The target was AmmeMemoRadiSam system protein A from Gammaproteobacteria. Its site centred on a β-strand with backbone available for pairing, bordered by hydrophobic side chains and by helices and loops rich in charged residues.

Target sequence: MNSTSQFSREDKKILLEIARQSVLHGLSTGRPLPVKVTDYSHQLQEQRASFVTLKKDGQLRGCIGMLEAVRPVVEDVSENAFSAAFRDSRFAPVTADEIDMMDFHISILSAPQPIEFSSEQDLLKKIRPNIDGLILVDGNRRGTFLPTVWESLPDPKNFLQQLKLKAGLSKNEWSEKIRILRYQTESIGTDCE

The starting design was a 63-residue minibinder that met this site with a helix, strands and loops.

Starting sequence: MEELEEAIKKMLEEELEDLKEYLKERGKEVIKIFKISSNKNSSFATLLYKDNGKERLVTIFIL

Backbone model:
């Protein structure tokens, strides 16, 4: 049961190494690490969405990812690590002297699934703190919180209100057009958290 | 802050171009860009593409 949806310890180490090597490759070439997908285990060849988070001294240094799977997870991690390091415009590109100072974290997403609900109050009863990542969709407005956000926003009402703000709605806005999807993540990191 | 939002928009456009190329190389049809959002609260880009006749969305997010 759990083995079909979870990566082995070795595969997790491989994904972290790909992320680190993609940043190193980007420093020398300006491009993400090319990966030969067929060199990797079947699990690592599966199409999965990921987010790569870089931290330095406990502070966010970059975070880029995908909400839907479009490429093998080894490619997705390579691309997202490169983008988090060099293209996240909130930060200057990562430099060579920063590499050994950075913590890498990878979130591998399950396929997002719609939540069925009859009202906002019904939705609040169905979302699961510390388990669900959520995507809010309202037409072209979108926002997401990874499951780790529950650590700072443990109350479902507040979590949903902040997710609305993230998506560009007002915190008390509600309409029948709003769709909510849930996903879970496998976390892979050098600091476990 | 308007300068940061413009930089984010340009970055998302670069990510979209790379993603479009990736999809085209694999025989998938890019149909349209749904949205590029580059404000402080929500920065993302969404594509609609077709994969073996089935329409799919893909979203690049800055968290």
């Amino acid at each position: 049961m759990n083995s079909t949806s979870q990566f082995s310890r070795e595969d997790k180490k491989i994904l972290l190494e790909i992320a680190r090597q993609s940043v190193l490759h980007g420093l020398s070439t300006g491009r993400p690490l090319p990966v030969k997908v067929t060199d990797y285990s079947h699990q690592l060849q599966e199409q999965r969405a990921s987010f790569v988070t870089l931290k330095k001294d406990g502070q966010l240094r970059g975070c880029i990812g995908m909400l839907e799977a479009v490429r093998p997870v080894v490619e997705d991690v390579s691309e997202n690590a490169f983008s988090a390091a060099f293209r996240d415009s909130r930060f200057a590109p990562v430099t060579a002297d920063e590499i050994d100072m950075m913590d890498f974290h990878i979130s591998i997403l399950s396929a997002p699934q719609p939540i069925e609900f009859s009202s906002e109050q019904d939705l609040l009863k169905k979302i699961r703190p510390n388990i669900d990542g959520l995507i809010l969709v309202d037409g072209n407005r979108r926002g997401t919180f990874l499951p780790t956000v529950w650590e700072s926003l443990p109350d479902p009402k507040n979590f949903l209100q902040q997710l609305k703000l993230k998506a560009g709605l007002s915190k008390n806005e509600w309409s029948e057009k709003i769709r909510i999807l849930r996903y879970q993540t496998e976390s892979i990191g050098t600091d476990c958290e | 802050m308007e300068e940061l939002e413009e930089a984010i928009k340009k970055m998302l456009e670069e990510e979209l171009e790379d993603l479009k190329e990736y999809l085209k190389e694999r025989g998938k049809e890019v149909i349209k860009i749904f949205k590029i959002s580059s404000n402080k609260n929500s920065s993302f880009a969404t594509l609609l593409y077709k994969d073996n006749g089935k329409e799919r969305l893909v979203t690049i997010f800055i968290l």

Each mutant was built on, and compared with, the best design so far, called the parent. None of these binders was made or assayed, and all structures and effects on binding are computed predictions.

## Mutant 1: position 62

Mutating I to M at position 62, in the binder's third strand, strengthened the modelled interaction. Isoleucine had rested against target I64 and R90, and methionine kept those contacts while also reaching D88. Its longer, unbranched side chain probably followed this surface more easily. The mutant became the parent.

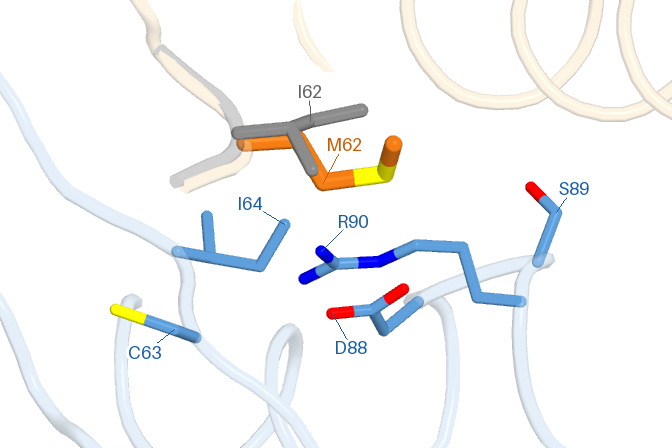
I to M at position 62, with the old side chain gray, the new one orange, and target residues including I64, D88 and R90 blue. Throughout, dashed lines are the polar contacts of just the one model drawn; some don't hold up in repeat predictions, and the text doesn't count them.

## Mutant 2: positions 41 and 62

Combining N to Q at position 41 with M to S at position 62 caused a large predicted loss. The binder's loop residue 41 kept its backbone hydrogen bond to target K166. Serine hydrogen-bonded to target R90 but gave up methionine's packing against I64, D88 and R90, the likelier cause of the loss. Salt bridges from binder E14 and R26 also disappeared. The parent was retained.

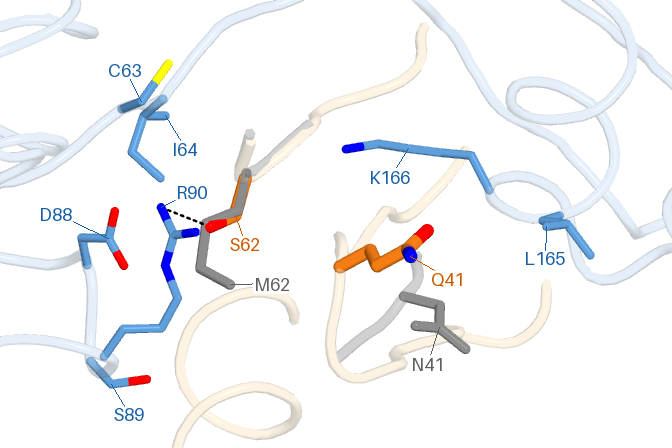
M to S at position 62 and N to Q at position 41, with target I64, D88, R90 and K166.

## Mutant 3: positions 14, 15, 34 and 58

Predicted affinity was far lower after E to P at positions 14 and 15, F to L at position 34 and V to F at position 58. Both helix glutamates had formed salt bridges with target R87, which the prolines merely leaned against. Binder L34 lost a faint contact, F58 spread from target V70 to M66 and R71, and the binder shifted on the site. Consecutive prolines, lacking backbone amide hydrogens, probably disturbed the helix, although their effect was not isolated. None of the mutations was kept.

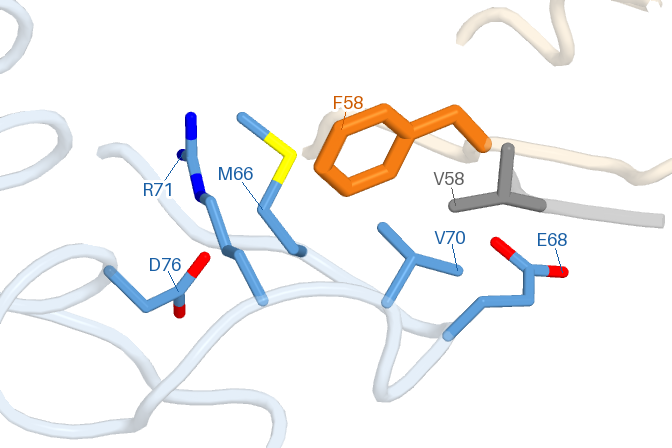
V to F at position 58, with target M66, V70 and R71.

## Mutant 4: positions 7, 35, 58 and 61

The mutations A to L at position 7, K to Y at position 35, V to I at position 58 and F to D at position 61 made the modelled interaction much weaker. The mutant could not be placed reliably on the target, so its contacts were unknown. In the parent, F61 lay among target F51, L67, R142, G143 and T144. Burying a carboxylate there would plausibly be costly, but the other mutations may have contributed. The parent stood.

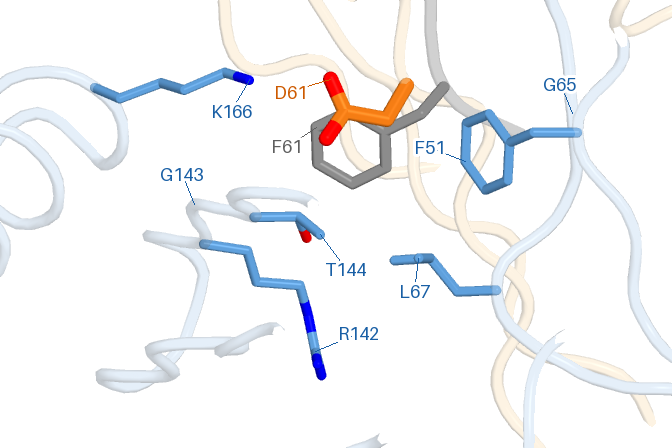
F to D at position 61, with target F51, L67, R142 and T144.

## Mutant 5: positions 18, 34, 60 and 63

Together, D to F at position 18, F to A at position 34, I to V at position 60 and L to V at position 63 gave a large predicted loss and were discarded. The binder's terminal V63 kept its backbone pairing with target C63 but fell short of F51, T144 and L146. Binder F18 replaced a salt bridge to target R87 with packing, A34 made no lasting contact, and V60 still met target M66. Both the shorter terminal side chain and the missing charge may have mattered.

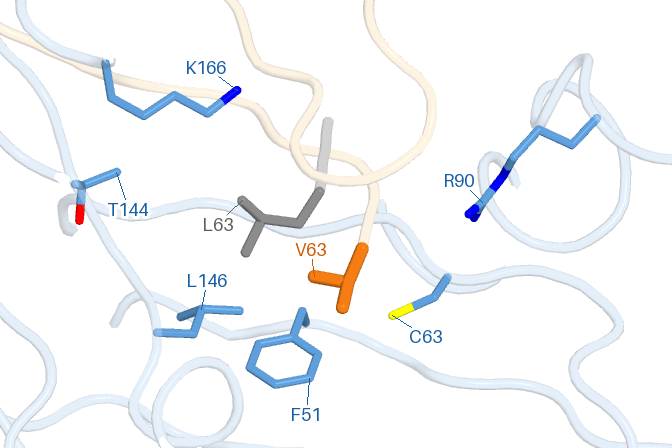
L to V at position 63, with target F51, C63, T144 and L146.

## Mutant 6: positions 14, 22, 42 and 63

With E to Q at position 14, Y to L at position 22, S to A at position 42 and L to Q at position 63, predicted affinity was lower. The first three removed, respectively, a salt bridge to target R87, a hydrogen bond to E75 and a hydrogen bond to the R142 backbone. Binder Q63 still reached target F51 and L146, but set a polar amide against them. The cost may have been spread over these changes, and the parent was kept.

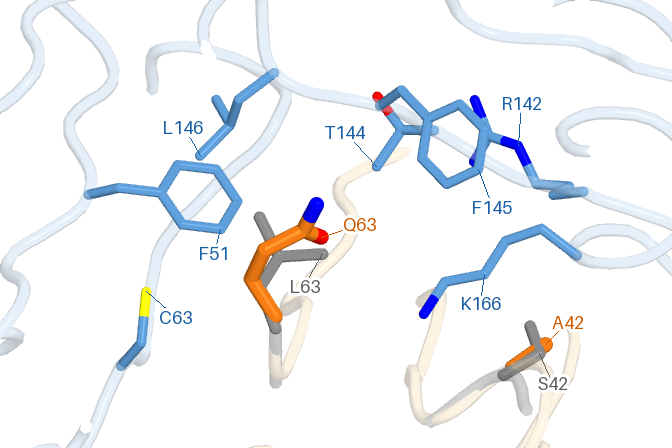
L to Q at position 63 and S to A at position 42, with target F51, R142, L146 and K166.

## Mutant 7: position 41

Changing N to Y at position 41 left predicted affinity about the same. This binder loop residue exchanged a backbone hydrogen bond to target K166 for packing against G168, apparently an even trade. The mutation was not adopted.

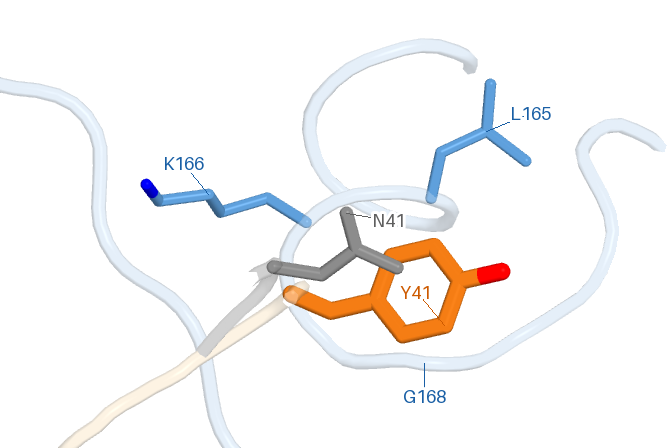
N to Y at position 41, with target L165, K166 and G168.

## Mutant 8: positions 11 and 40

Pairing M to G at position 11 with K to P at position 40 produced a predicted gain. In the binder helix, methionine had lain against target I64 and R87, whereas glycine only grazed R87 and S89. Loop residue 40, previously without a lasting contact, now brushed target R90. Elsewhere, binder I8 settled against target R90 and binder F34 against N140, while binder T59 lost its backbone pairing with L67.

These contacts did not clearly explain the gain. Removing bulk may have let the helix reseat, or proline may have stiffened the loop. Both mutations were carried forward.

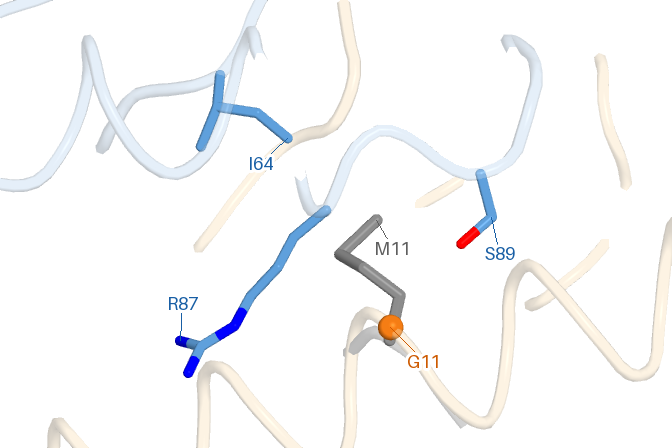
M to G at position 11, with target I64, R87 and S89.

## Mutant 9: positions 15, 42, 46 and 57

After E to I at position 15, S to N at position 42, T to V at position 46 and L to T at position 57, the modelled interaction grew stronger. Binder residue 15 surrendered its hydrogen bond to target S83 and salt bridge to R87, instead nestling against both residues and I64. Binder N42 hydrogen-bonded to the backbone of target R142 as well as K166, V46 met R142 more firmly, and T57 remained peripheral. Binder T59 also regained its pairing with target L67. Added nonpolar contact and a better anchored loop could each have helped, and all four mutations entered the parent.

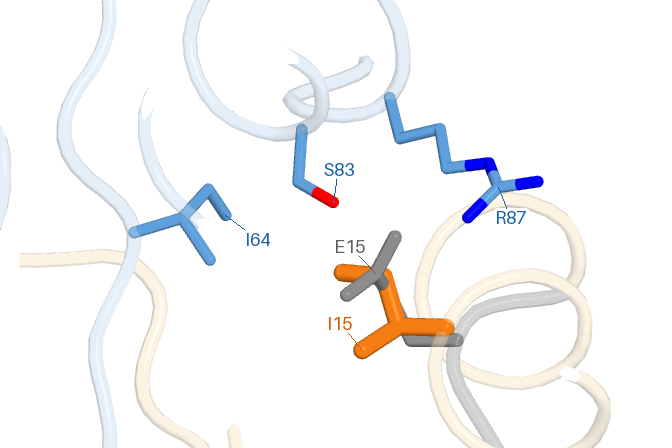
E to I at position 15, with target I64, S83 and R87.

## Mutant 10: positions 60 and 61

In the binder's third strand, I to Y at position 60 and F to K at position 61 lowered predicted affinity sharply. Y60 still lay against target M66. K61 preserved the backbone pairing with target G65 and contact with F51, but lost L67, R142, G143 and T144. A flexible, charged chain probably filled this pocket less well than a ring, though a cost from tyrosine could not be excluded. Neither mutation was kept.

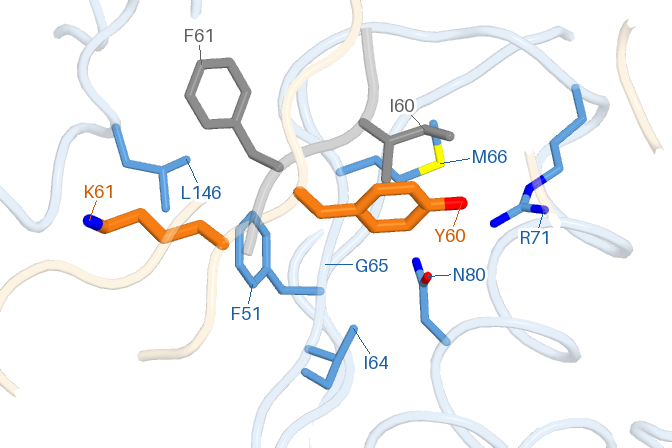
F to K at position 61 and I to Y at position 60, with target F51, G65 and M66.

## Mutant 11: positions 19 and 63

Introducing L to V at position 19 and L to I at position 63 made little difference to the modelled interaction. The shorter helix residue only skimmed target M66. Binder I63 lost packing against target C63 and T144, but held F51 and L146 and added a backbone hydrogen bond to R90. Comparison with the earlier valine at position 63 suggested that reaching F51 and L146 mattered more than exact shape. The parent was unchanged.

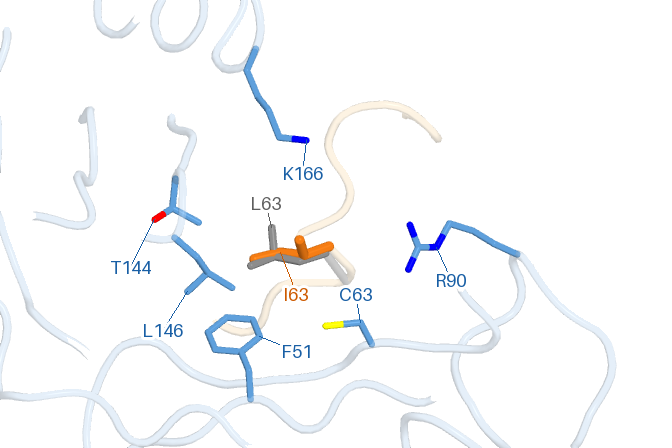
L to I at position 63, with target F51, C63, R90 and L146.

## Mutant 12: position 35

The charge reversal K to E at position 35, in the binder's first strand, brought neither a predicted gain nor a loss. Glutamate stayed against target N140 and added a salt bridge to R142. The cost of shedding water may have offset the attraction, as often happens with surface ion pairs. The parent kept its lysine.

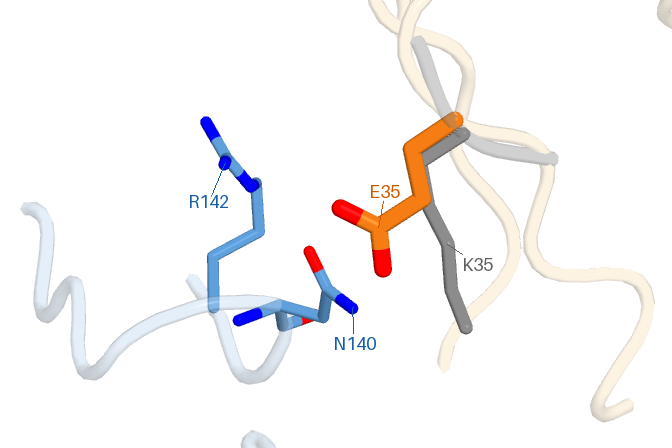
K to E at position 35, with target N140 and R142.

## Mutant 13: positions 19 and 61

With L to M at position 19 and F to H at position 61, predicted affinity stayed roughly level. Binder M19 extended from target M66 to V70 and R71. Binder H61 lost target R142 and G143, but remained against F51, L67 and T144 and hydrogen-bonded to the last. A flat polar ring thus seemed acceptable here, unless methionine was masking a loss. Neither mutation was carried forward.

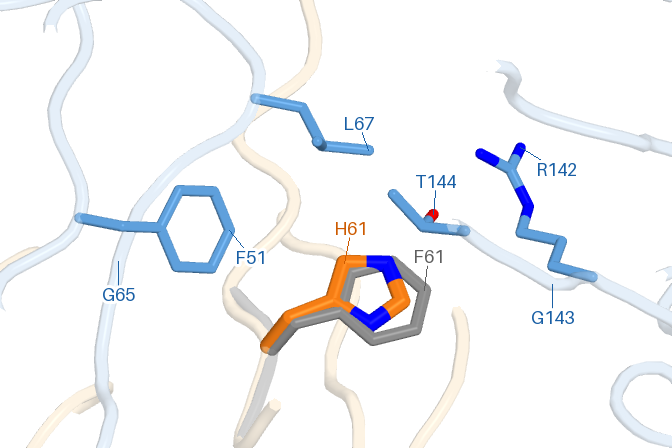
F to H at position 61, with target F51, L67 and T144.

## Mutant 14: positions 7, 22, 46 and 59

The combination of A to L at position 7, Y to R at position 22, V to W at position 46 and T to L at position 59 weakened the modelled interaction. Binder R22 traded tyrosine's contacts with target R71 and E75 for a salt bridge to E79, close to the like-charged target R31. Binder L59 lost the side-chain hydrogen bond to target E68 while reaching R142, W46 added contact with N140, and L7 kept its backbone bond to S89. Repulsion and lost hydrogen bonds may have outweighed the extra packing. The mutant was set aside.

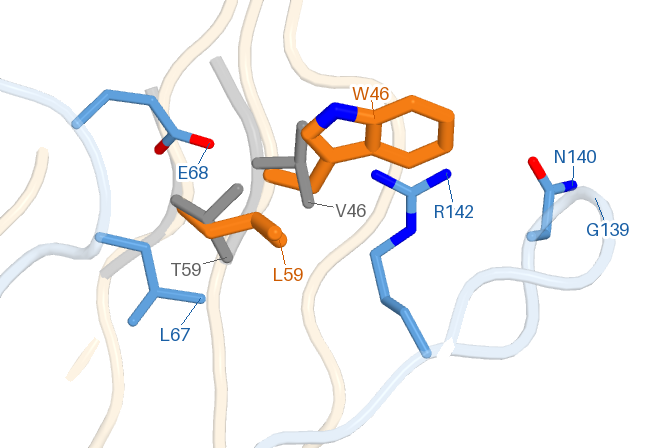
T to L at position 59 and V to W at position 46, with target L67, E68, N140 and R142.

## Mutant 15: positions 7, 8, 41 and 44

Mutating A to E at position 7, I to L at position 8, N to T at position 41 and F to L at position 44 led to a predicted loss. Binder residues 7 and 41 kept their backbone hydrogen bonds, L8 touched target S89 as well as R90, and L44 still met R142. Binder F61 lost contact with target R142, but such small changes offered no clear explanation. The parent was retained.

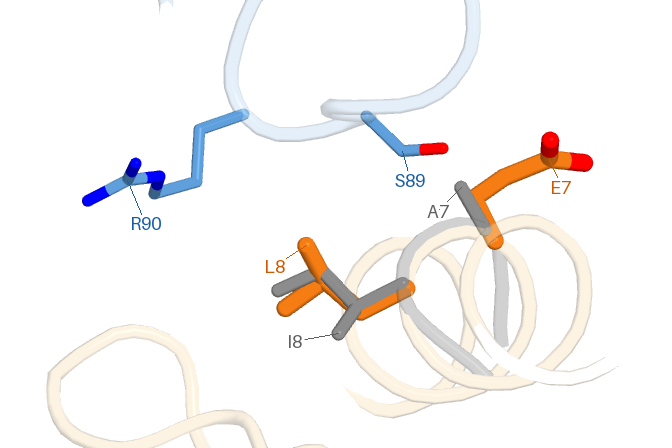
I to L at position 8 and A to E at position 7, with target S89 and R90.

## The final design and the target's preferences

The best design was mutant 9, which carried G11, I15, P40, N42, V46, T57 and M62. Its interface was modelled with confidence, and its predicted affinity was far higher than that of the starting design.

Final sequence: MEELEEAIKKGLEEILEDLKEYLKERGKEVIKIFKISSNPNNSFAVLLYKDNGKERTVTIFML

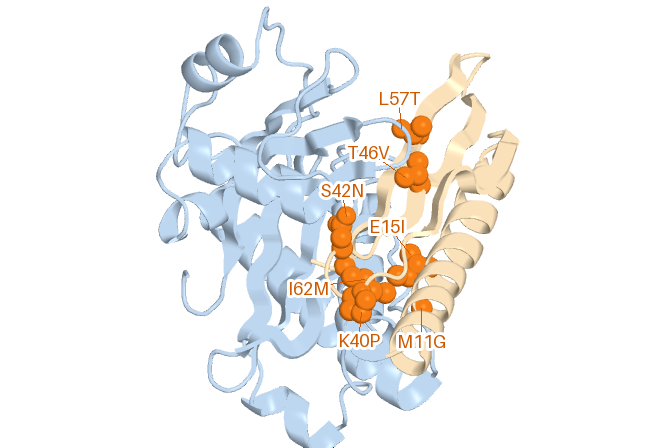
The final complex, with the target pale blue, the binder pale orange and side chains that differ from the start as orange spheres.

The predictions favored a binder whose residues 59, 61 and 63 paired through their backbones with target L67, G65 and C63. Along this stretch they favored a ring at position 61, phenylalanine or possibly histidine, a long nonpolar chain such as methionine at 62, and leucine or isoleucine at 63 to reach target F51 and L146.

Around that core, where the evidence came from combined mutations, the preferred helix had glycine at position 11, isoleucine at 15 against target I64, acidic residues at 14 and 18 facing target R87, and tyrosine at 22 bonding to target E75. Proline at binder position 40, asparagine at 42 and valine at 46 also accompanied predicted gains, whereas an added salt bridge from position 35 made no appreciable difference. With the same caution about combined mutations, the predictions argued against aspartate or lysine at 61, serine at 62, valine or glutamine at 63, arginine at 22, and prolines within the helix.